Researcher: The target is a DUF411 domain protein from Campylobacter: MKIISLLSAAAIFSTMAFASNIEVYKSPECGCCGNWSKVMKSEGFNVVEYKTNEIMDVKRGAKVPGELSSCHTGLIDGYVIEGHVPADEVKRLLSQKPKDIIGISTPAMPLGSPGMEQDGIEDTYDVIAFYKDGSQKVWATYKGAKKIK

The starting design is a 71-residue minibinder: DPKDDFQYMVEDFIQRIMEFLFGQEEINARFIRRNGPRRARRARRMYRFYLRMYRIWRRLLREMRRFFAAQ

What does the site look like?

Modeller: All structures and binding effects here are computed predictions, not measurements. The site is largely loops, with hydrophobic Ala108, Met109, Pro110 and Leu111 beside Cys30 and Cys71. Binder helix 1 runs from the target's Arg60 and Gly66 across Met109 to Gln118. Helix 2 lies over the hydrophobic loop and points arginines at the target's Asp119, Asp123 and Asp126.

Researcher: How does Asp5→Ala/Arg65→Lys compare with the start?

Modeller: It underperforms in silico. Binder Asp5, in helix 1, forms a salt bridge with target Arg60 that alanine cannot make, while Arg65, in helix 2, only grazes the target around Glu67 and Asp126. The variant cannot be placed reliably, and the two mutations' effects cannot be separated.

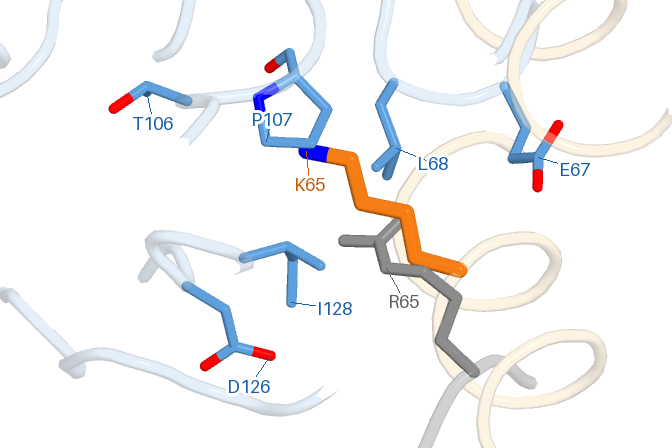
Arg65→Lys, overlaid on the earlier pose near target Glu67, Pro107 and Asp126, with the old side chain gray, the new one orange and target residues blue. Only one of the repeated predictions is pictured each time, with dashes for its possible hydrogen bonds; the text follows the consensus of the predictions, so the two can differ.

Researcher: What about Gln15→Leu, in the middle of helix 1?

Modeller: Predicted binding is essentially unchanged. Leucine rests against target Cys30, Cys71 and Met109 just as glutamine does, while binder Asp12 loses its hydrogen bond to target Ser27. The spot seems to accept either side chain, and Gln15 stays.

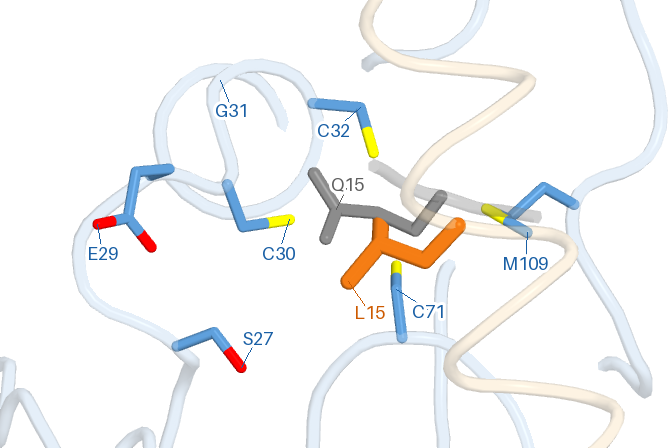
Gln15→Leu beside target Cys30, Cys71 and Met109.

Researcher: And Glu19→Arg/Leu51→Tyr, one mutation in each helix?

Modeller: That variant is inferior by the score. Binder Glu19 hydrogen-bonds to the backbone of target Gly31 and Cys32, and binder Leu51 leans on target Leu111. Both replacements are bulkier and may fit poorly, but there is no dependable pose to confirm that.

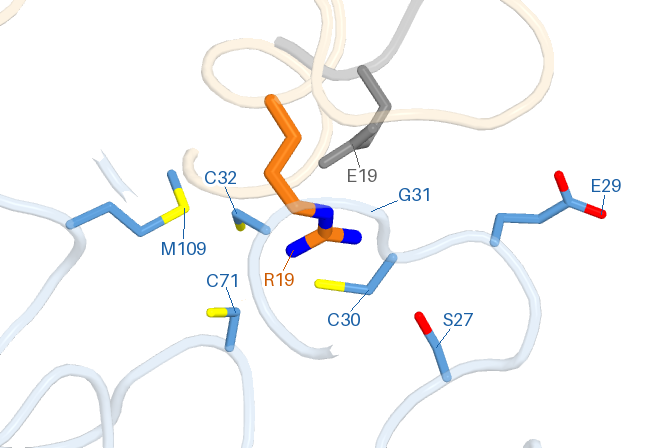
Glu19→Arg near target Cys30, Gly31 and Cys32.

Researcher: What does Tyr8→Leu/Arg65→Asp do?

Modeller: It is predicted to diminish binding sharply. Binder Tyr8, in helix 1, nestles among target Met56, Lys59, Arg60 and their neighbours, hydrogen-bonding to the Val64 backbone. Leucine cannot make that bond, and Asp65 would bring a negative charge near target Glu67 and Asp126. With the new pose uncertain, this pair alone leaves either explanation open.

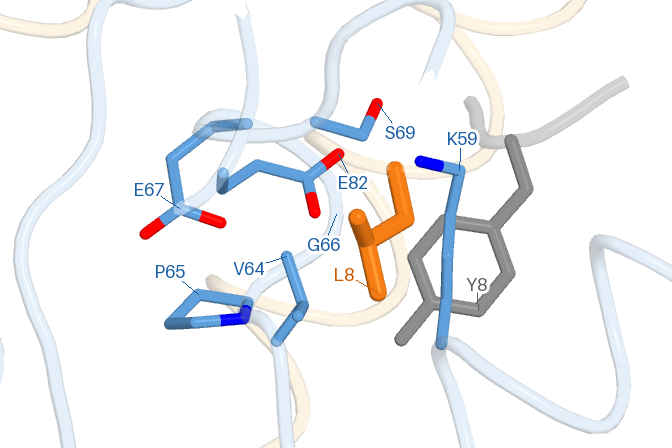
Tyr8→Leu, overlaid on the earlier pose near target Lys59, Val64 and Gly66.

Researcher: How does Met9→Ile fare?

Modeller: It ties with the start in silico and is not kept. Isoleucine settles against target Met56, which the helix 1 methionine only brushes. Binder Phe22 gains contact with target Met116, while binder Asp12 loses its bond to target Ser27, with no evident net benefit.

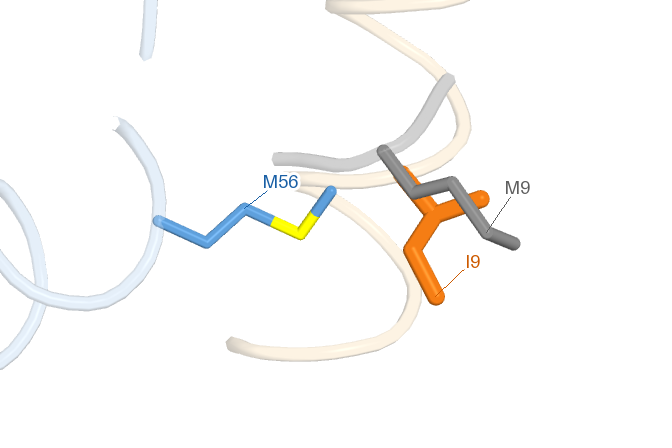
Met9→Ile next to target Met56.

Researcher: In helix 2, what about Arg48→His/Tyr54→Val?

Modeller: The pair underperforms in silico. Binder Arg48 forms a salt bridge with target Asp119, and Tyr54 hydrogen-bonds to the target's Met109 backbone. Histidine is shorter and mostly neutral, and valine has no hydroxyl, so both links are probably lost, though the variant's placement is too uncertain to tell.

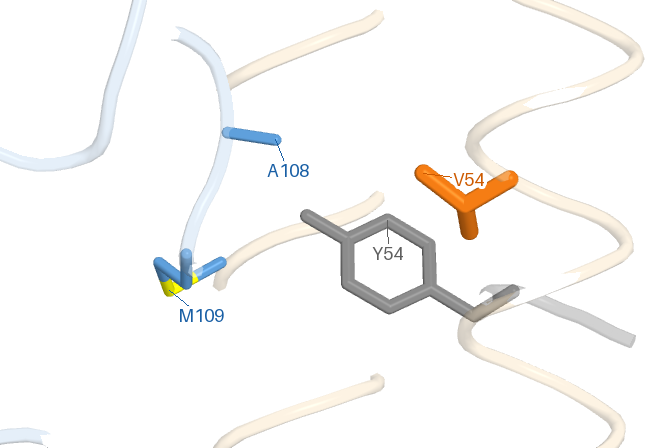
Tyr54→Val near target Ala108 and Met109.

Researcher: And Asp5→Leu on its own?

Modeller: By the score it is far inferior. Leucine cannot replace the binder's salt bridge to target Arg60, and no trustworthy pose emerges. Since this is a single mutation, it suggests that the charge pair helps anchor the beginning of helix 1.

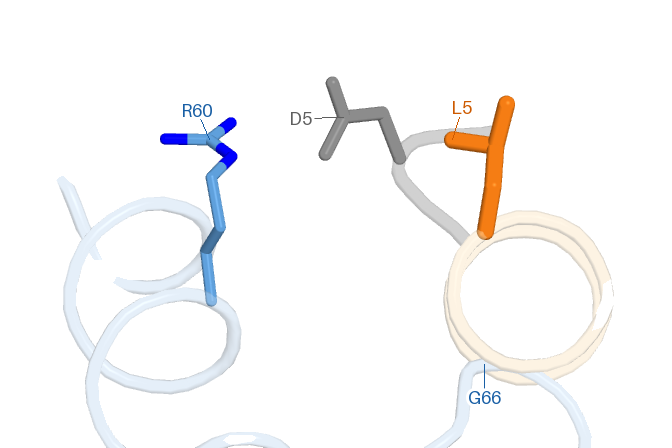
Asp5→Leu, overlaid on the earlier pose near target Arg60 and Gly66.

Researcher: What happens with Arg66→Lys, near the end of helix 2?

Modeller: Predicted binding holds level, and Arg66 stays. The arginine pairs with target Asp126 and hydrogen-bonds to Thr141, but also sits near the target's like-charged Lys149. Lysine makes no lasting contact. Perhaps attraction and repulsion cancel, or this edge contributes little.

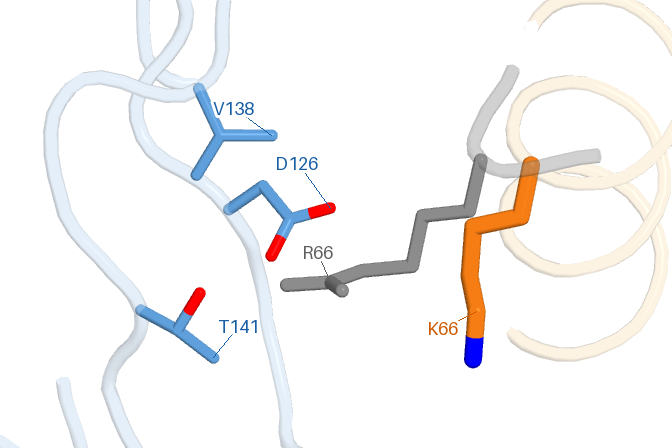
Arg66→Lys near target Asp126, Val138 and Thr141.

Researcher: How about Tyr8→Leu/Arg62→Ala?

Modeller: It is on a par with the start by the score, so neither mutation is kept. Leu8 retains target Met56, Lys59 and Gly66 but loses tyrosine's backbone bond, and Ala62 gives up a helix 2 salt bridge to target Asp126. The pose shifts, with binder Glu11 and Gln15 bonding to target Ser69. Because Leu8 is tolerated here, Asp65 becomes the likelier problem in Tyr8→Leu/Arg65→Asp.

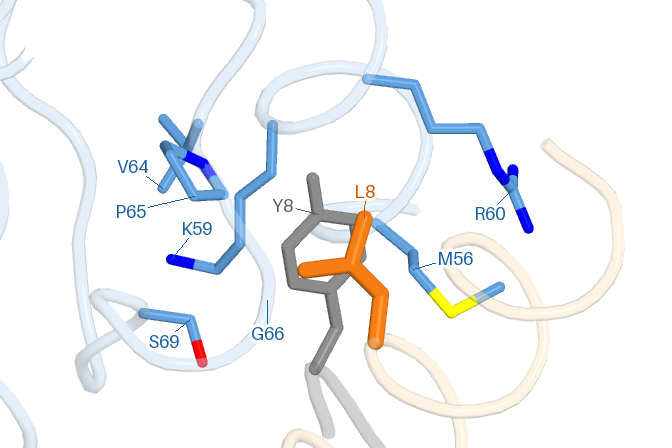
Tyr8→Leu among target Met56, Lys59, Arg60 and Gly66.

Researcher: What of Asp5→Ile/Arg66→Ala?

Modeller: It underperforms heavily in silico and has no reliable pose. The new side chains cannot form the old salt bridges to target Arg60 and Asp126. The single mutations at these positions point to the loss of binder Asp5 as the probable cause.

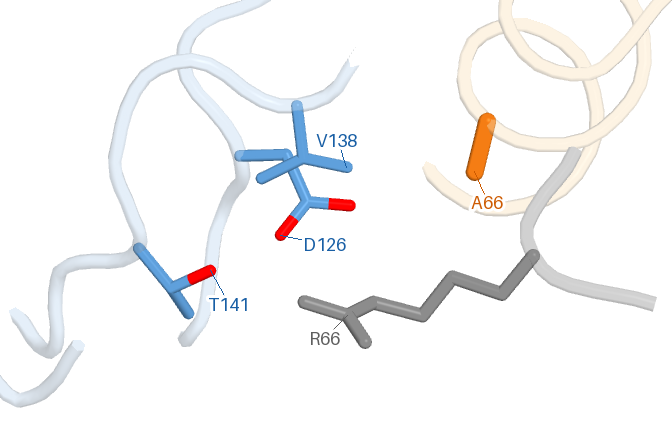
Arg66→Ala, overlaid on the earlier pose near target Asp126 and Thr141.

Researcher: And Glu19→Gln?

Modeller: This variant outperforms the start in silico and becomes the running best. Where glutamate bonds to the backbone of target Gly31 and Cys32, glutamine lies against Cys30, Cys71 and Met109. The binder shifts: its Gln15 gains hydrogen bonds to target Ser69, and its Asp4 leaves target Gly66 and the like-charged Glu67. A neutral side chain of similar size plausibly suits this sulfur-rich patch better than a charged one.

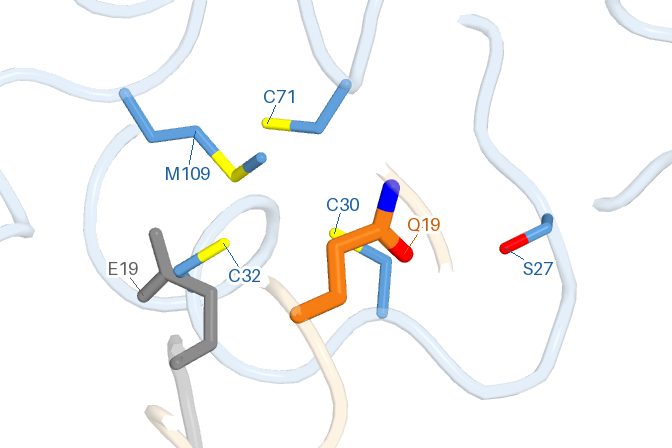
Glu19→Gln near target Cys30, Cys71 and Met109, with the old binder overlaid on the new pose.

Researcher: With Gln19 in place, what does Arg16→Asn do?

Modeller: It is predicted to diminish binding. Binder Arg16, in helix 1, only skims the target around Ser27 and Glu29, and asparagine finds no stable partner. Binder Glu11 also loses contact with target Gly66. A longer-range attraction to Glu29 may be lost, but the contacts explain little.

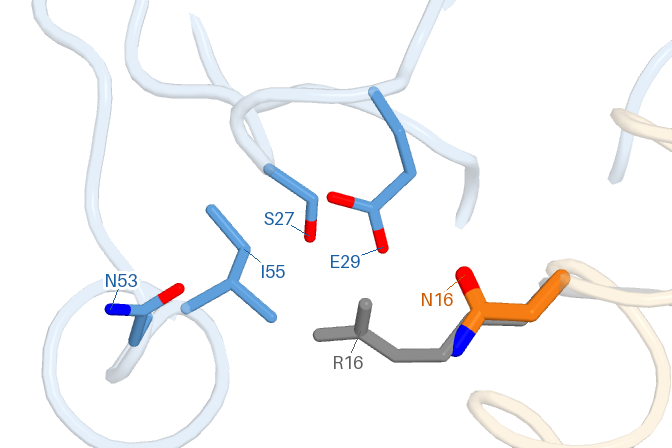
Arg16→Asn near target Ser27, Glu29, Asn53 and Ile55.

Researcher: What about Asp5→Arg/Arg65→Ile?

Modeller: That is far inferior to the running best by the score. Binder Arg65 now hydrogen-bonds to the backbone of target Glu67 and Ser69, which an isoleucine side chain cannot do, and Arg5 would face the equally positive target Arg60. The pose is unresolved, but the result fits the other Asp5 replacements.

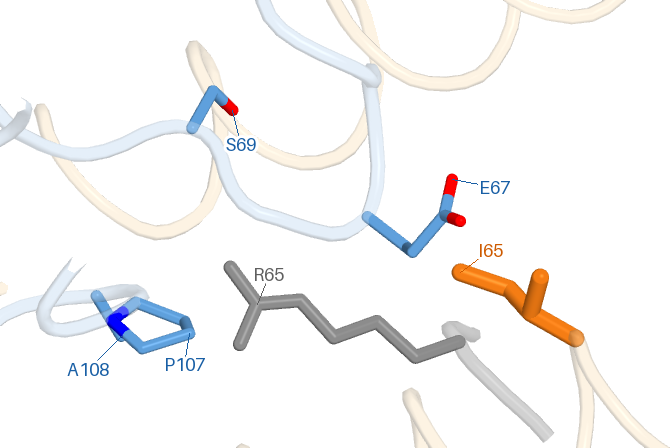
Arg65→Ile near target Glu67, Ser69 and Pro107.

Researcher: How does Arg16→Phe/Leu51→Met compare?

Modeller: In silico, it underperforms. Phe16 has no persistent contact, and Met51 touches target Leu111, whereas Leu51 in the running best touches Ile121. The pose moves, breaking binder Gln15's bonds to target Ser69 and returning binder Asp4 to the neighbourhood of target Glu67. That reversal may be the cost, and either mutation could drive it.

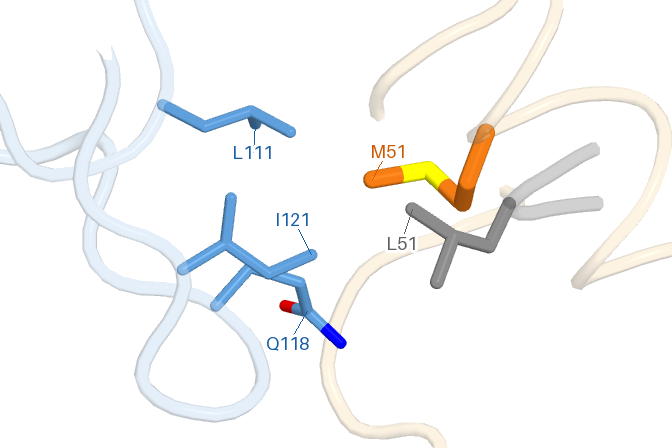
Leu51→Met near target Leu111, Gln118 and Ile121.

Researcher: And Glu11→Leu/Glu25→Met, both in helix 1?

Modeller: Together they are predicted to boost binding greatly, and both join the running best. Glu11 touches target Gly66 and hydrogen-bonds to Ser69, whereas Leu11 lies along target Glu67. Met25 trades glutamate's hydrogen bond to target Gln118 for packing against Leu111 and Gln118. Binder Asp4, Gln7 and Tyr8 gain bonds to the target backbone, though some contacts elsewhere go. Replacing acids with nonpolar side chains probably suits a surface bearing Glu67 and Asp119, but neither mutation can be credited alone.

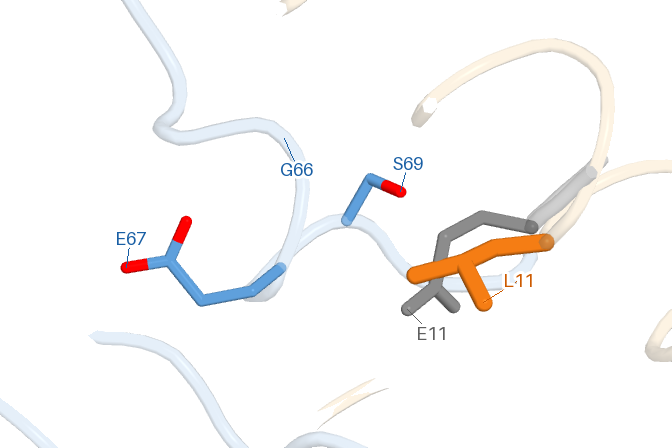
Glu11→Leu beside target Gly66, Glu67 and Ser69.

Researcher: From there, what does Glu26→Tyr/Tyr54→Val do?

Modeller: It is inferior by the score. Binder Glu26, in helix 1, hydrogen-bonds to target Asn35, while Tyr26 hardly reaches Gln118. Val54 keeps target Leu111 but loses Met116 and the bond to the Met109 backbone. Both variants containing Val54 fall behind, hinting that valine is too small, although neither isolates it.

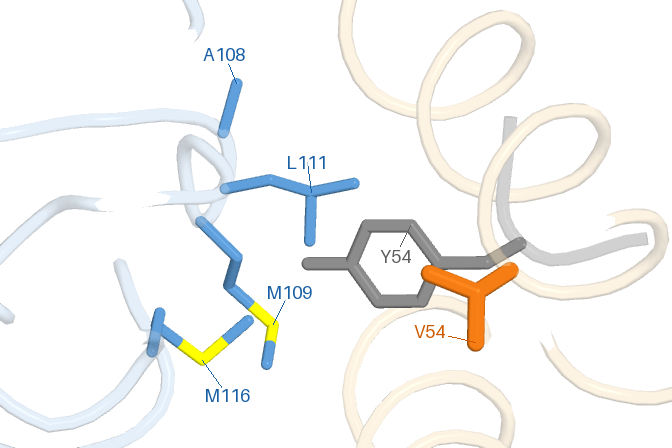
Tyr54→Val near target Met109, Leu111 and Met116.

Researcher: What about Asp4→Leu/Arg58→Gln?

Modeller: It outperforms the running best in silico and replaces it. Leu4 gives up aspartate's bond to the target's Gly66 backbone and makes only glancing contact. In helix 2, Gln58 loses arginine's salt bridge to target Asp123 and its contact with Pro110, but bonds to the backbone of Met109 as well as Ala108. Binder Arg55 takes over the Asp123 bridge and touches target Leu111. Glutamine may match the loop backbone better, or shedding another acid may help.

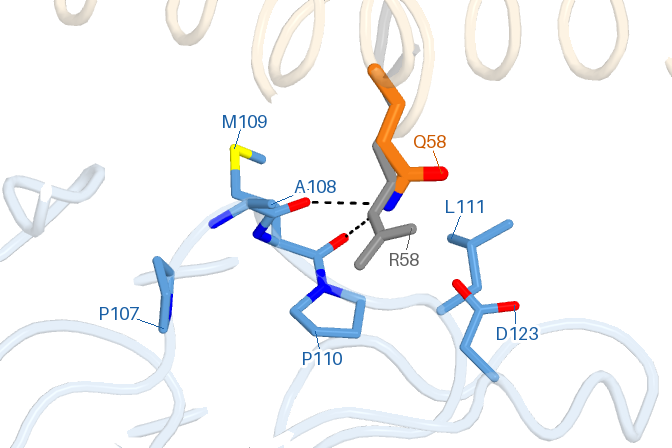
Arg58→Gln near target Ala108, Met109, Pro110 and Asp123.

Researcher: How does Leu4→Gln/Glu26→Asp fare?

Modeller: The score shows no real difference, so neither is carried forward. Gln4 adds a hydrogen bond to the target's Val64 backbone, and Asp26 bonds to target Gln118 instead of Asn35. These positions lie toward opposite ends of helix 1, where exposed hydrogen bonds may be worth little because water competes for them.

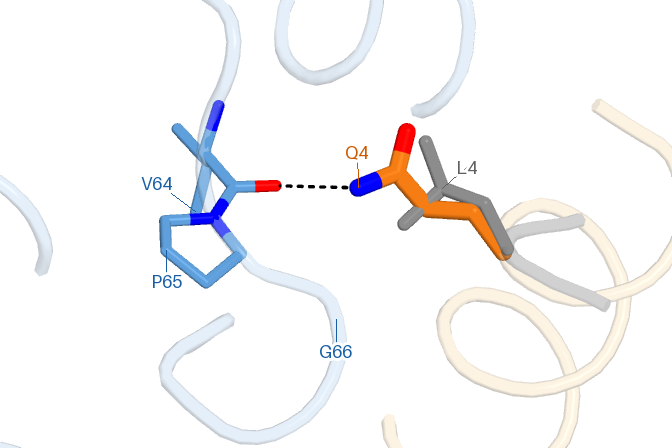
Leu4→Gln beside target Val64, Pro65 and Gly66.

Researcher: And Glu26→Ile/Tyr54→Phe?

Modeller: It matches the running best in silico without displacing it. Ile26 exchanges the bond to target Asn35 for contact with Gln118. Phe54 loses the backbone bond but covers target Met109, Leu111 and Met116. Set beside the valine variants, this suggests that the ring at binder position 54 matters more than the hydroxyl.

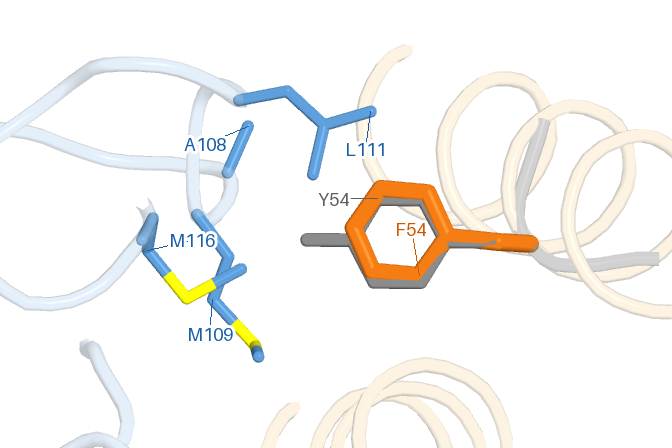
Tyr54→Phe against target Met109, Leu111 and Met116.

Researcher: Which design is best overall?

Modeller: The one carrying Asp4→Leu/Glu11→Leu/Glu19→Gln/Glu25→Met/Arg58→Gln, which is far superior to the start by the score and has a confidently predicted interface. Its sequence is: DPKLDFQYMVLDFIQRIMQFLFGQMEINARFIRRNGPRRARRARRMYRFYLRMYRIWQRLLREMRRFFAAQ

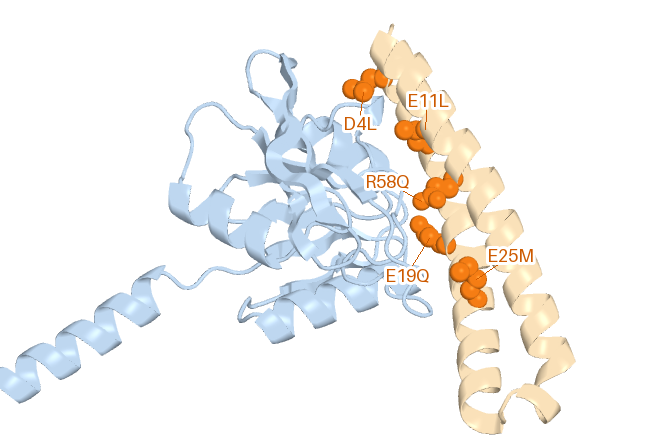
The whole final complex, with the target pale blue, the binder pale orange and side chains that differ from the start as orange spheres.

Researcher: So what does this target want from a binder?

Modeller: On helix 1, the predictions favor aspartate at position 5, facing target Arg60, since every variant lacking it falls behind. Farther along they favor uncharged side chains: Gln19 by target Cys30 and, as a pair, Leu11 and Met25 against target Glu67 and Gln118. Binder Met18 and Phe22 cover target Met109, Leu111 and Met116. Binder Tyr8 fits against the target's Met56 to Ser69 stretch, and Gln15 bonds to target Ser69 and Ser70, though leucine appears tolerable at either position in the starting background.

On helix 2, they favor an aromatic ring at position 54 over the hydrophobic loop. The best design also has Gln58, assessed only together with Leu4, bonding to that loop's backbone, Arg55 paired with target Asp123, and Arg65 at target Glu67. The salt bridges from binder positions 62 and 66 look dispensable, and position 26 accepts varied side chains.

The predictions argue against replacing binder Asp5 or Arg16, and against keeping glutamates along the face formed by positions 11, 19 and 25. More tentatively, because the evidence comes from paired mutations, they disfavor an acid at position 65 and a small side chain such as valine at position 54.